Changing a minibinder against an archaeal CHAD domain protein

The target, a CHAD domain-containing protein from a Thermoprotei archaeon: MEPGLLRDLEEAVHRHSTLIRIGRRALIKLRYNSSELPHAVQAFRRLGRERRRLINVMRNMLSYATYIPQNLAENIDALTFFVYEVSVNEERELLRRLSYVVRKQGIELDEELRSELLEQALREVEELERVSRELLSRVKG

The starting binder, 83 residues long: MKDLTFEEFLEEFREFKRKYRKAPFLERQKLFKKFLELLKKFRNPEAGKEFLKYLKDKYSDDDEFFMAIYRRFKKIFEEKNKE

Co-folded model of the target and the binder:
């Protein structure tokens, strides 16, 4: 396995974590001012793009025919553990908060946007959980 | 250190926090995993309750570090209490 693949994973995990924080801050602003909705939508769309990128990076790691090299296993384990134990749960919390804040502010999302930001996002978070769980089982350390 | 007092637990947390704050992203995840594994082995419910209160009093809802630690520890504590 190439050293660049570990770097790709680290960068994807870090970017995804950053977008979770951005999404959280966007929801705080939306809770106090409904005119922040376009900003929140943009933040959640960016988060979705980075989530899908992270899923693809993890799938790429799983597609190798050989086991994960031992010299990289601890690093891959730590990054993947963070995704499985923290990031997935943070995303579920964000989706719950988005639904709550939108309702509390009296915001009516059209069906396409609601499907994208809530239903599709939840399915993707479940996939991220599944892929990260599988990658954790493949690392030996 | 199978059963920790609240003060022993706080010392472990302070050590973790000092290292975590100064570490680059990858090393932060290694440190976080080690601390969370310690929390999963923690069997003292009184100290756990005090630790949750300490976190809530010390950090705000928008602190990324607090949110990660608080939520994970609260979940672990709640799972132990369902038995």
């Amino acid at each position: 396995m190439e050293p660049g693949l570990l770097r790709d994973l680290e960068e994807a995990v870090h970017r995804h974590s950053t977008l979770i924080r951005i999404g959280r801050r966007a929801l705080i602003k939306l809770r106090y001012n409904s005119s922040e909705l376009p900003h929140a939508v943009q933040a959640f769309r960016r988060l979705g793009r980075e989530r899908r990128r992270l899923i693809n990076v993890m799938r790429n790691m799983l597609s190798y025919a050989t086991y994960i090299p031992q010299n990289l296993a601890e690093n891959i384990d730590a990054l993947t553990f963070f995704v499985y134990e923290v990031s997935v749960n943070e995303e579920r919390e964000l989706l719950r908060r988005l639904s709550y804040v939108v309702r509390k502010q009296g915001i009516e999302l059209d069906e396409e946007l609601r499907s994208e930001l809530l239903e599709q996002a939840l399915r993707e978070v479940e996939e991220l959980e599944r892929v990260s769980r599988e990658l954790l089982s493949r690392v030996k350390g | 250190m199978k059963d920790l007092t609240f003060e022993e637990f706080l010392e472990e947390f302070r050590e973790f926090k000092r290292k975590y704050r100064k570490a680059p992203f990858l090393e932060r995840q290694k440190l976080f995993k080690k601390f969370l594994e310690l929390l999963k082995k923690f069997r003292n419910p009184e100290a756990g309750k005090e630790f949750l209160k300490y976190l809530k009093d010390k950090y705000s809802d928008d602190d990324e570090f607090f949110m990660a630690i608080y939520r994970r520890f609260k979940k672990i504590f709640e799972e132990k209490n369902k038995e």

The site is a helical surface of the target, where the nonpolar Val13, Ala78, Leu79, Phe81, Phe82 and Val86 lie among acids (Glu10, Asp77, Glu85, Glu90) and arginines (Arg21, Arg24, Arg97). The binder meets it with helices 2 and 4. All structures and binding outcomes here are computer predictions, not measurements. Each trial changes the incumbent, the best design so far, and is compared with it.

What does K33R + K40N do on helix 2? The calculation ranks it about level, and the incumbent stays. Arg33, like the lysine before it, forms a salt bridge with target Asp77 and packs on Phe81, though it also nears the like charge of target Lys140. Asn40 gives up the lysine's bridge to target Glu85, and the pose shifts. That bridge appears dispensable in this combination.

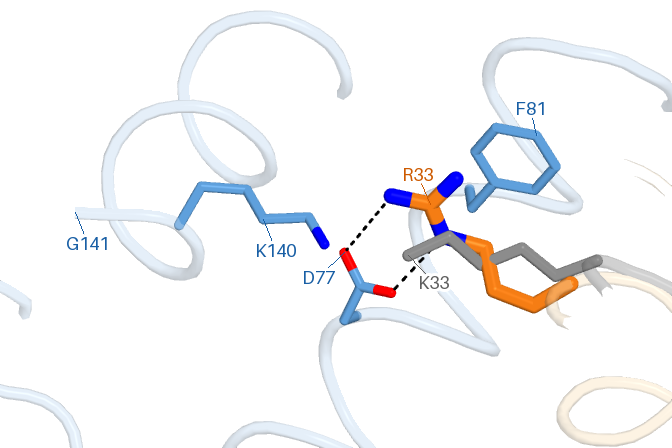
K33R beside target Asp77, Phe81 and Lys140, with the old side chain gray, the new one orange and target residues blue. In every panel, a dashed line is a polar contact in that particular model; the text counts only contacts that most of the models share.

How does F25V + R72E fare? It is heavily disfavored, and the model cannot place the binder with confidence. In the incumbent, Phe25 on helix 2 covers target Val13, His14 and Leu79, while Arg72 on helix 4 pairs with target Glu85. Valine offers less surface and glutamate would set acid against acid, so either could be responsible.

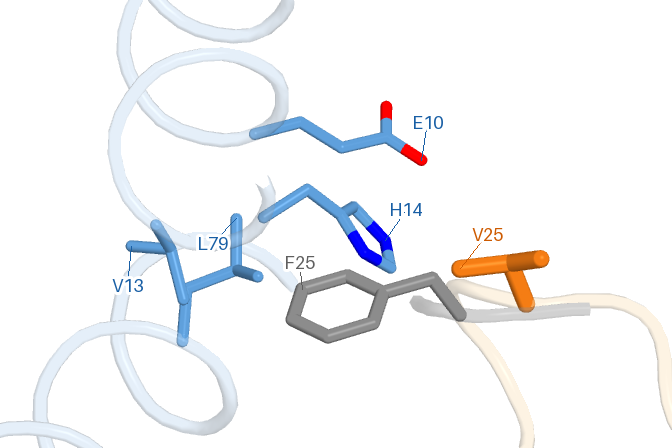
F25V with target Glu10, Val13, His14 and Leu79.

What about F25Y + Q29M, both on helix 2? The pair is predicted to boost binding and becomes the incumbent. Tyr25 keeps a ring against target His14 and Leu79, trading Val13 for Glu10. Met29 holds the glutamine's contacts with target Ala78 and Phe82 and adds Leu79. A flexible nonpolar chain plausibly suits this greasy patch better than an amide, although the credit cannot be divided between the changes.

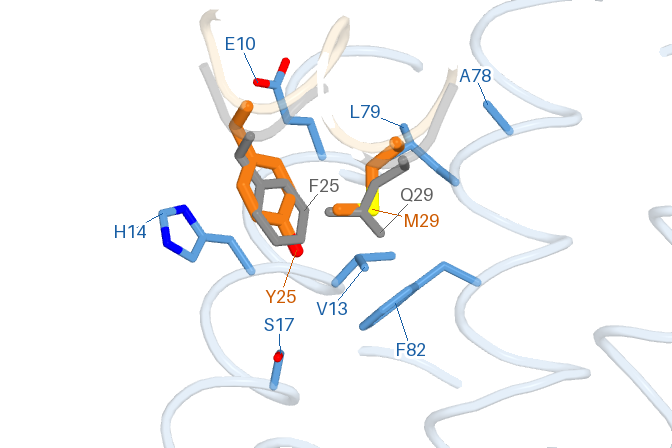
F25Y + Q29M among target Glu10, His14, Ala78, Leu79 and Phe82.

Where does L26Y + K40A rank? Far below the incumbent. Leu26 on helix 2 packs against target Asn75 and Leu79; tyrosine keeps Asn75 and gains packing and a backbone hydrogen bond with Glu10, but leaves Leu79. Ala40 cannot bridge to target Glu85. Since the first trial tolerated losing that bridge, the lost leucine packing is a reasonable suspect.

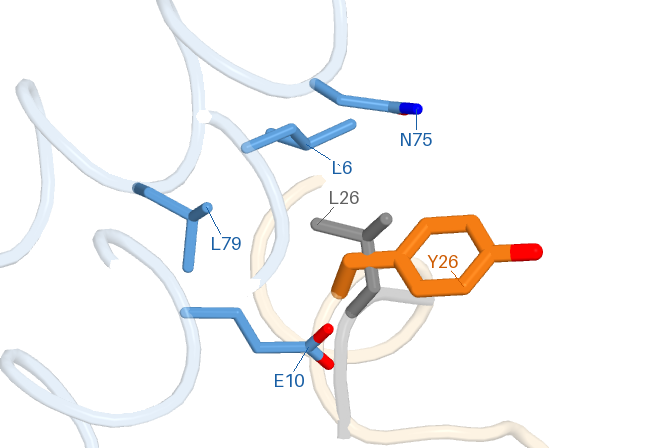
L26Y near target Glu10, Asn75 and Leu79.

What follows from K30Q + K33L? A large predicted loss, with no reliable bound arrangement. The incumbent's Lys30 lies along target Glu74, Asn75 and Ala78, hydrogen bonding to Asn75, and its Lys33 pairs with target Asp77. Removing both positive charges from helix 2 may leave this acidic edge poorly matched.

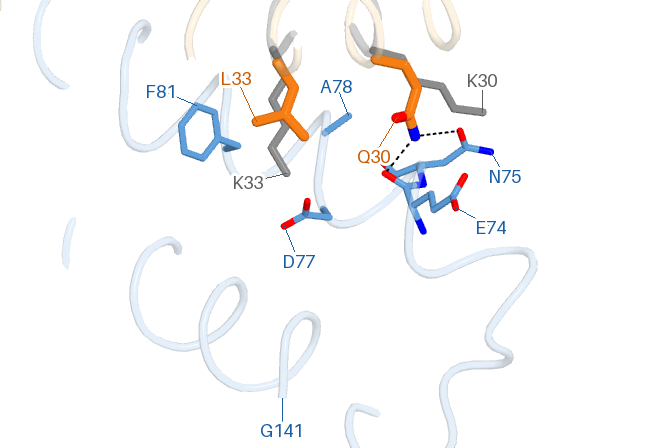
K30Q + K33L with target Glu74, Asn75, Asp77, Ala78 and Phe81.

What happens with E64R alone, on helix 4? It is predicted to diminish binding. Glu64 packs on target Arg21 and Arg24 and bridges to Arg24, though it sits near Glu90. Arginine bridges to Glu90 instead and hydrogen bonds to target Ser17, but brings positive charge close to Arg21. Binder Lys40 also loses its bridge. The target's arginines seem to matter more here than its glutamate.

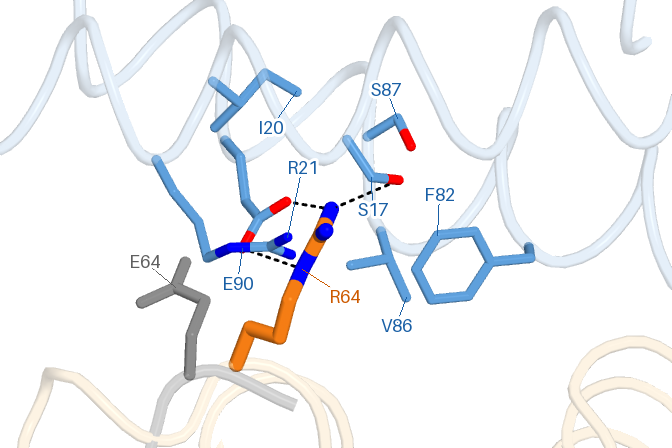
E64R near target Ser17, Arg21 and Glu90, with the old binder laid onto the new pose.

How does D61S + E64A compare? It ranks lower. Position 61, in a binder loop, has no lasting contact as either aspartate or serine. Ala64 only grazes target Arg24, where glutamate made a salt bridge. Shedding the nearby clash of charges with target Glu90 apparently does not make up for removing these acids.

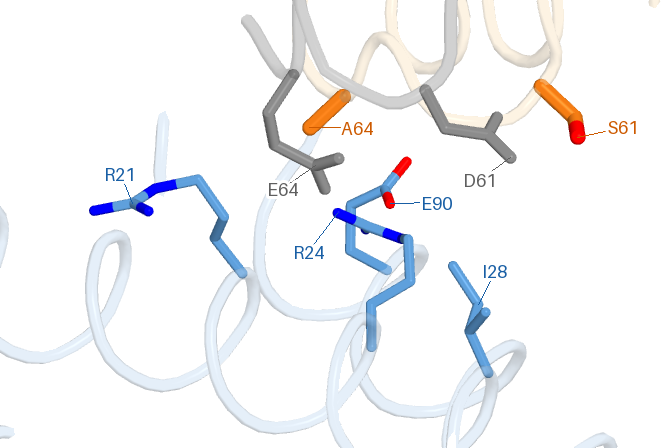
D61S + E64A with target Arg21, Arg24 and Glu90.

What does L36F + F65I bring? A large predicted gain, and it is carried forward. Phe36 on helix 2 packs on target Phe81 and Glu85, as leucine did, and Ile65 on helix 4 takes over the phenylalanine's contact with target Phe82. With the partners unchanged, a better fit is the likely reason, perhaps ring against ring at Phe81, though neither change is tested alone. Binder Leu26, Lys40 and Asp61 also gain packing.

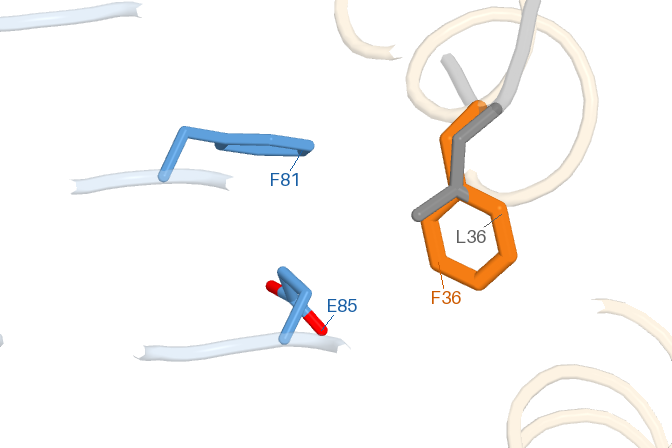
L36F beside target Phe81 and Glu85.

What is the effect of F32M + R71Y? The calculation strongly disfavors it. Phe32 on helix 2 spans target Phe81, Phe82 and Val86, whereas methionine reaches only Phe82. On helix 4, Tyr71 escapes the arginine's proximity to target Arg24 and Arg97 and hydrogen bonds to Arg97, but forfeits the bridge to Glu90. Thinner central packing and the missing charge pair could both contribute.

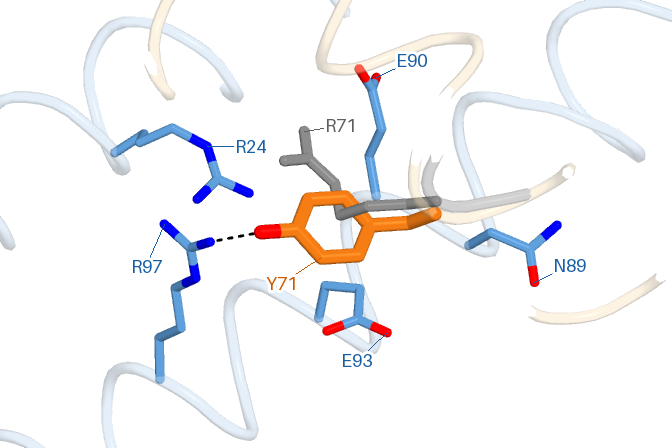
R71Y among target Arg24, Glu90, Glu93 and Arg97.

How does the model treat K40A + A68E? It ranks the pair much lower. Ala40 loses the lysine's packing and bridge with target Glu85. Ala68 on helix 4 rests against target Glu90, and glutamate keeps that contact while pressing one negative charge against another. Repulsion is a plausible cost, though it is not separated from the loss at position 40.

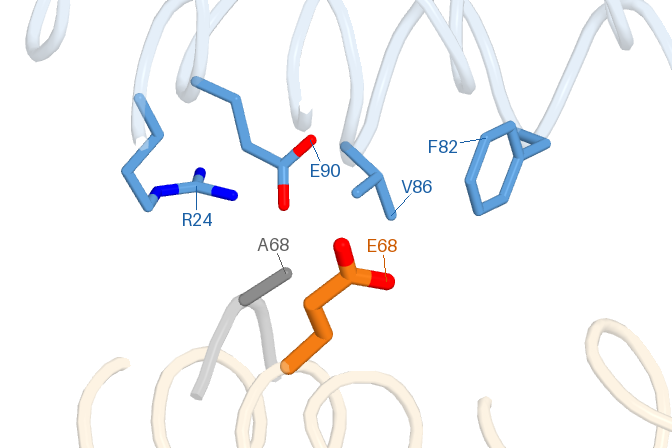
A68E near target Arg24, Val86 and Glu90.

What comes of E64N + R71S? Predicted binding falls sharply. In this incumbent, Glu64 bridges to target Arg21, while Arg71 bridges to target Glu90 and packs on Glu93. Neither shorter, neutral replacement keeps a stable contact, which suggests that helix 4 needs reach and charge, and that polarity alone is insufficient.

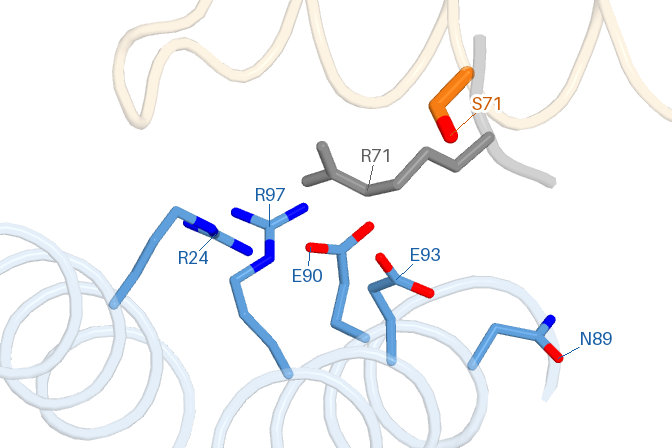
R71S with target Arg24, Glu90, Glu93 and Arg97.

Where does Y25F + E64P land? Below the incumbent. Restoring Phe25 exchanges target Glu10 for Val13 while retaining His14 and Leu79. Pro64 packs on target Val86 and Glu90 but abandons the bridge to Arg21, and proline can also strain a helix. Because position 64 changes too, this does not settle whether tyrosine beats phenylalanine at 25.

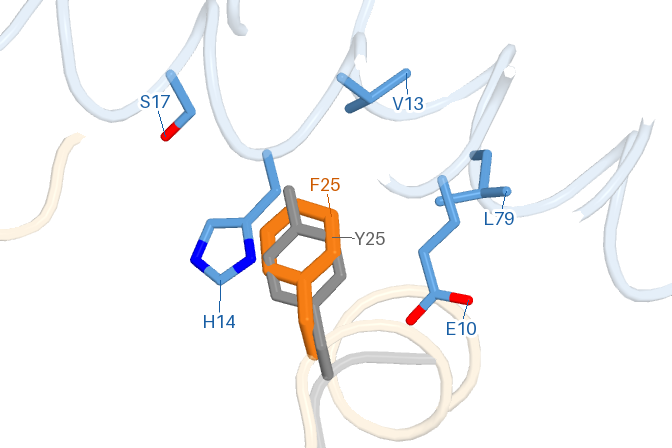
Y25F beside target Glu10, Val13, His14 and Leu79.

What does R72Y do by itself? It is disfavored by the calculation. Arg72 bridges to target Glu85, hydrogen bonds to that residue's backbone and packs on both it and Asn89. Tyrosine retains only the packing on Glu85. This single change is good evidence that the arginine's charge and hydrogen bonding contribute something that bulk cannot replace.

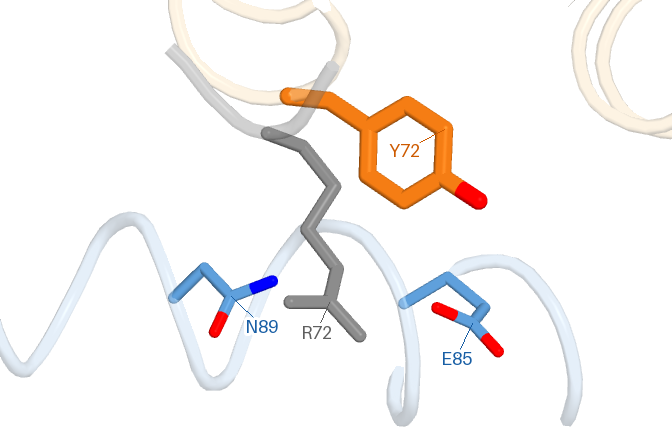
R72Y next to target Glu85 and Asn89.

And F36Y + K40E? The result is a predicted loss. Tyr36 preserves the ring's packing on target Phe81 and Glu85 and adds a hydrogen bond to Glu85. Glu40, now matching that residue's charge, drops out of contact where lysine formed a bridge. The reversal may outweigh the new bond, or the hydroxyl may carry a cost of its own.

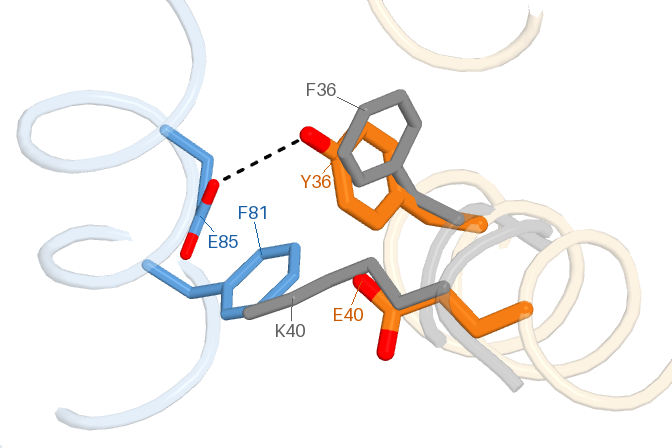
F36Y + K40E with target Phe81 and Glu85.

How does K33F + E64T turn out? It is predicted to diminish binding. Phe33 still packs on target Phe81 but cannot pair with Asp77 as lysine does, and Thr64 loses the glutamate's hold on target Arg21. Each helix gives up a salt bridge, and the added ring does not appear to compensate.

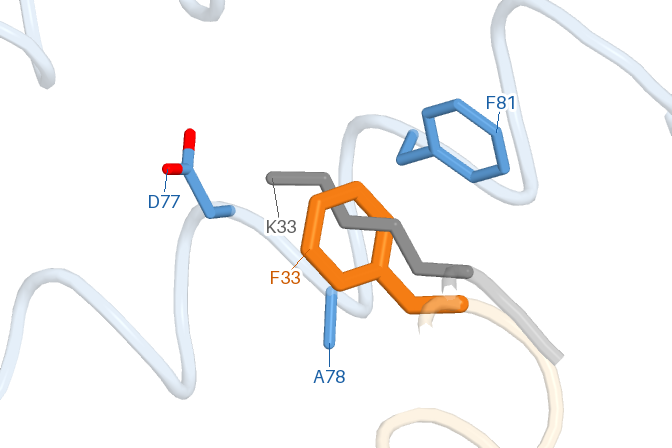
K33F near target Asp77, Ala78 and Phe81.

What does the calculation make of M29V + K75N? It ranks the design far lower. Met29 lies against target Ala78 and Phe82; the shorter valine touches Ala78 and Leu79 but misses Phe82. The binder's Lys75, on helix 4, packs on and hydrogen bonds to target Asn89, and asparagine loses both interactions. Side-chain length may matter at either position.

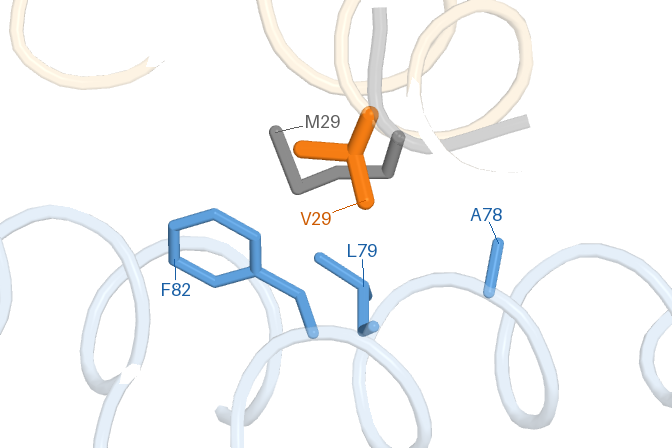
M29V with target Ala78, Leu79 and Phe82.

What about F42N, in a binder loop? It is favored by the calculation and becomes the incumbent. Neither side chain makes steady contact with the target. Elsewhere, binder Tyr25 picks up target Val13 while binder Leu26 lets go of Glu10, but these small shifts do not explain the predicted gain. A polar residue may simply suit the loop better.

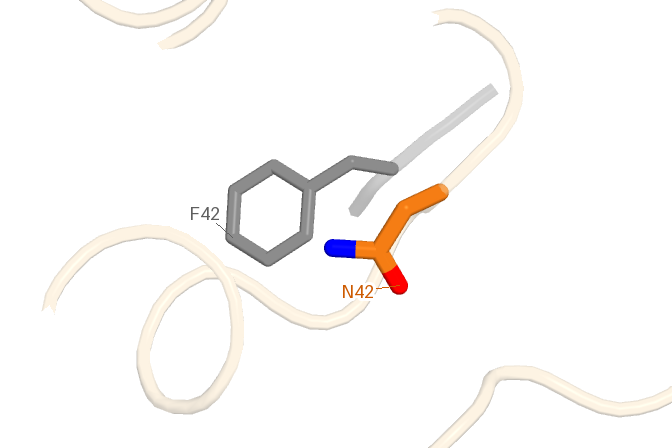
F42N, with no target residue close enough to be drawn.

How does K33V + K40R perform? It gives a large predicted loss. Val33 packs on target Ala78 and Phe81 but loses the lysine's bridge to Asp77. Arg40 still bridges to target Glu85, although without the lysine's packing. Since that charge pair survives, suspicion falls mainly on position 33, where every uncharged replacement tried belongs to a lower-ranked design.

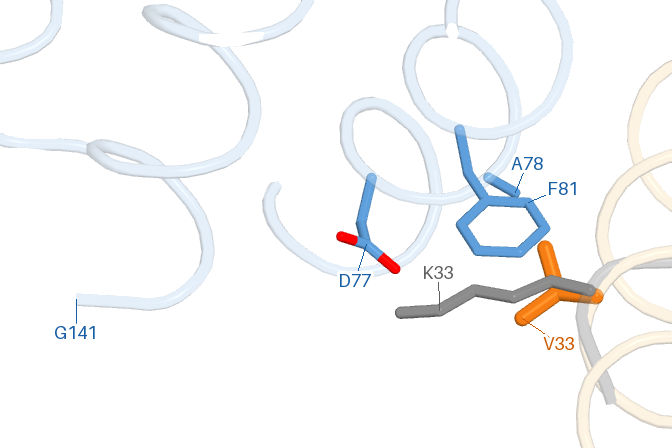
K33V beside target Asp77, Ala78 and Phe81.

What results from F36L + K40H? The pair is strongly disfavored. Leu36 keeps target Phe81 but loses the ring's contact with Glu85, and His40 does not take over the lysine's bridge. Binder Arg72 also loses its hydrogen bond to the Glu85 backbone. The grip on that residue loosens from several sides, consistent with a useful role for Phe36.

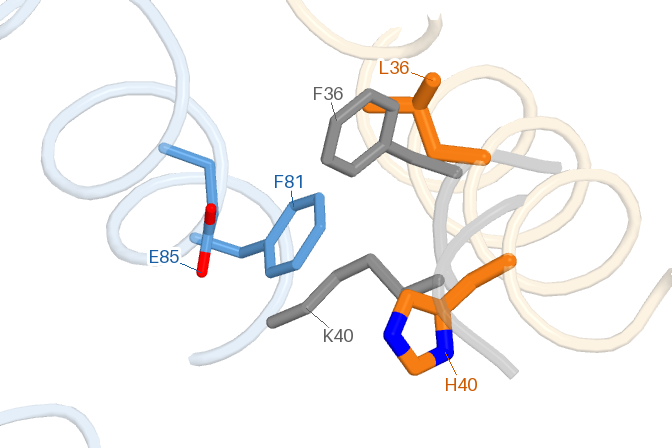
F36L + K40H with target Phe81 and Glu85.

The best design overall carries F25Y + Q29M + L36F + F42N + F65I. It ranks far above the start, with a confidently predicted interface.

Its sequence is: MKDLTFEEFLEEFREFKRKYRKAPYLERMKLFKKFFELLKKNRNPEAGKEFLKYLKDKYSDDDEIFMAIYRRFKKIFEEKNKE

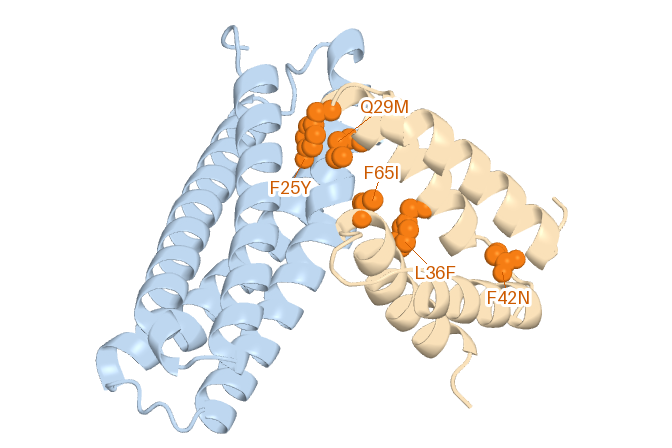
The whole final complex, with the target pale blue, the binder pale orange and side chains that differ from the start as orange spheres.

The predictions favor a well-filled nonpolar center. On the binder, that means an aromatic ring at 25 over target Val13, His14 and Leu79, leucine at 26 against Leu79, and methionine at 29 reaching Phe82. Phenylalanines at 32 and 36 cover target Phe81, and isoleucine at 65 meets Phe82. Most of these preferences rest on paired changes, so individual shares remain uncertain.

Around that center, the predictions favor long side chains with matching charges. The clearest cases, each tested alone, are binder Glu64 facing the target's arginines and binder Arg72 facing target Glu85. Paired changes also support a positive residue at 33 for target Asp77, Arg71 for target Glu90, and lysines at 30 and 75 for target Asn75 and Asn89. Lys40 is worth keeping beside target Glu85, though one combination tolerates its loss. Away from the interface, asparagine is preferred to phenylalanine at 42.

The calculation argues against shrinking the central side chains, trading salt bridges for extra bulk, and placing acids opposite target Glu85 or Glu90 at binder positions 40, 68 and 72. A new hydrogen bond is not enough to recommend a change, since several designs gain one and still rank lower.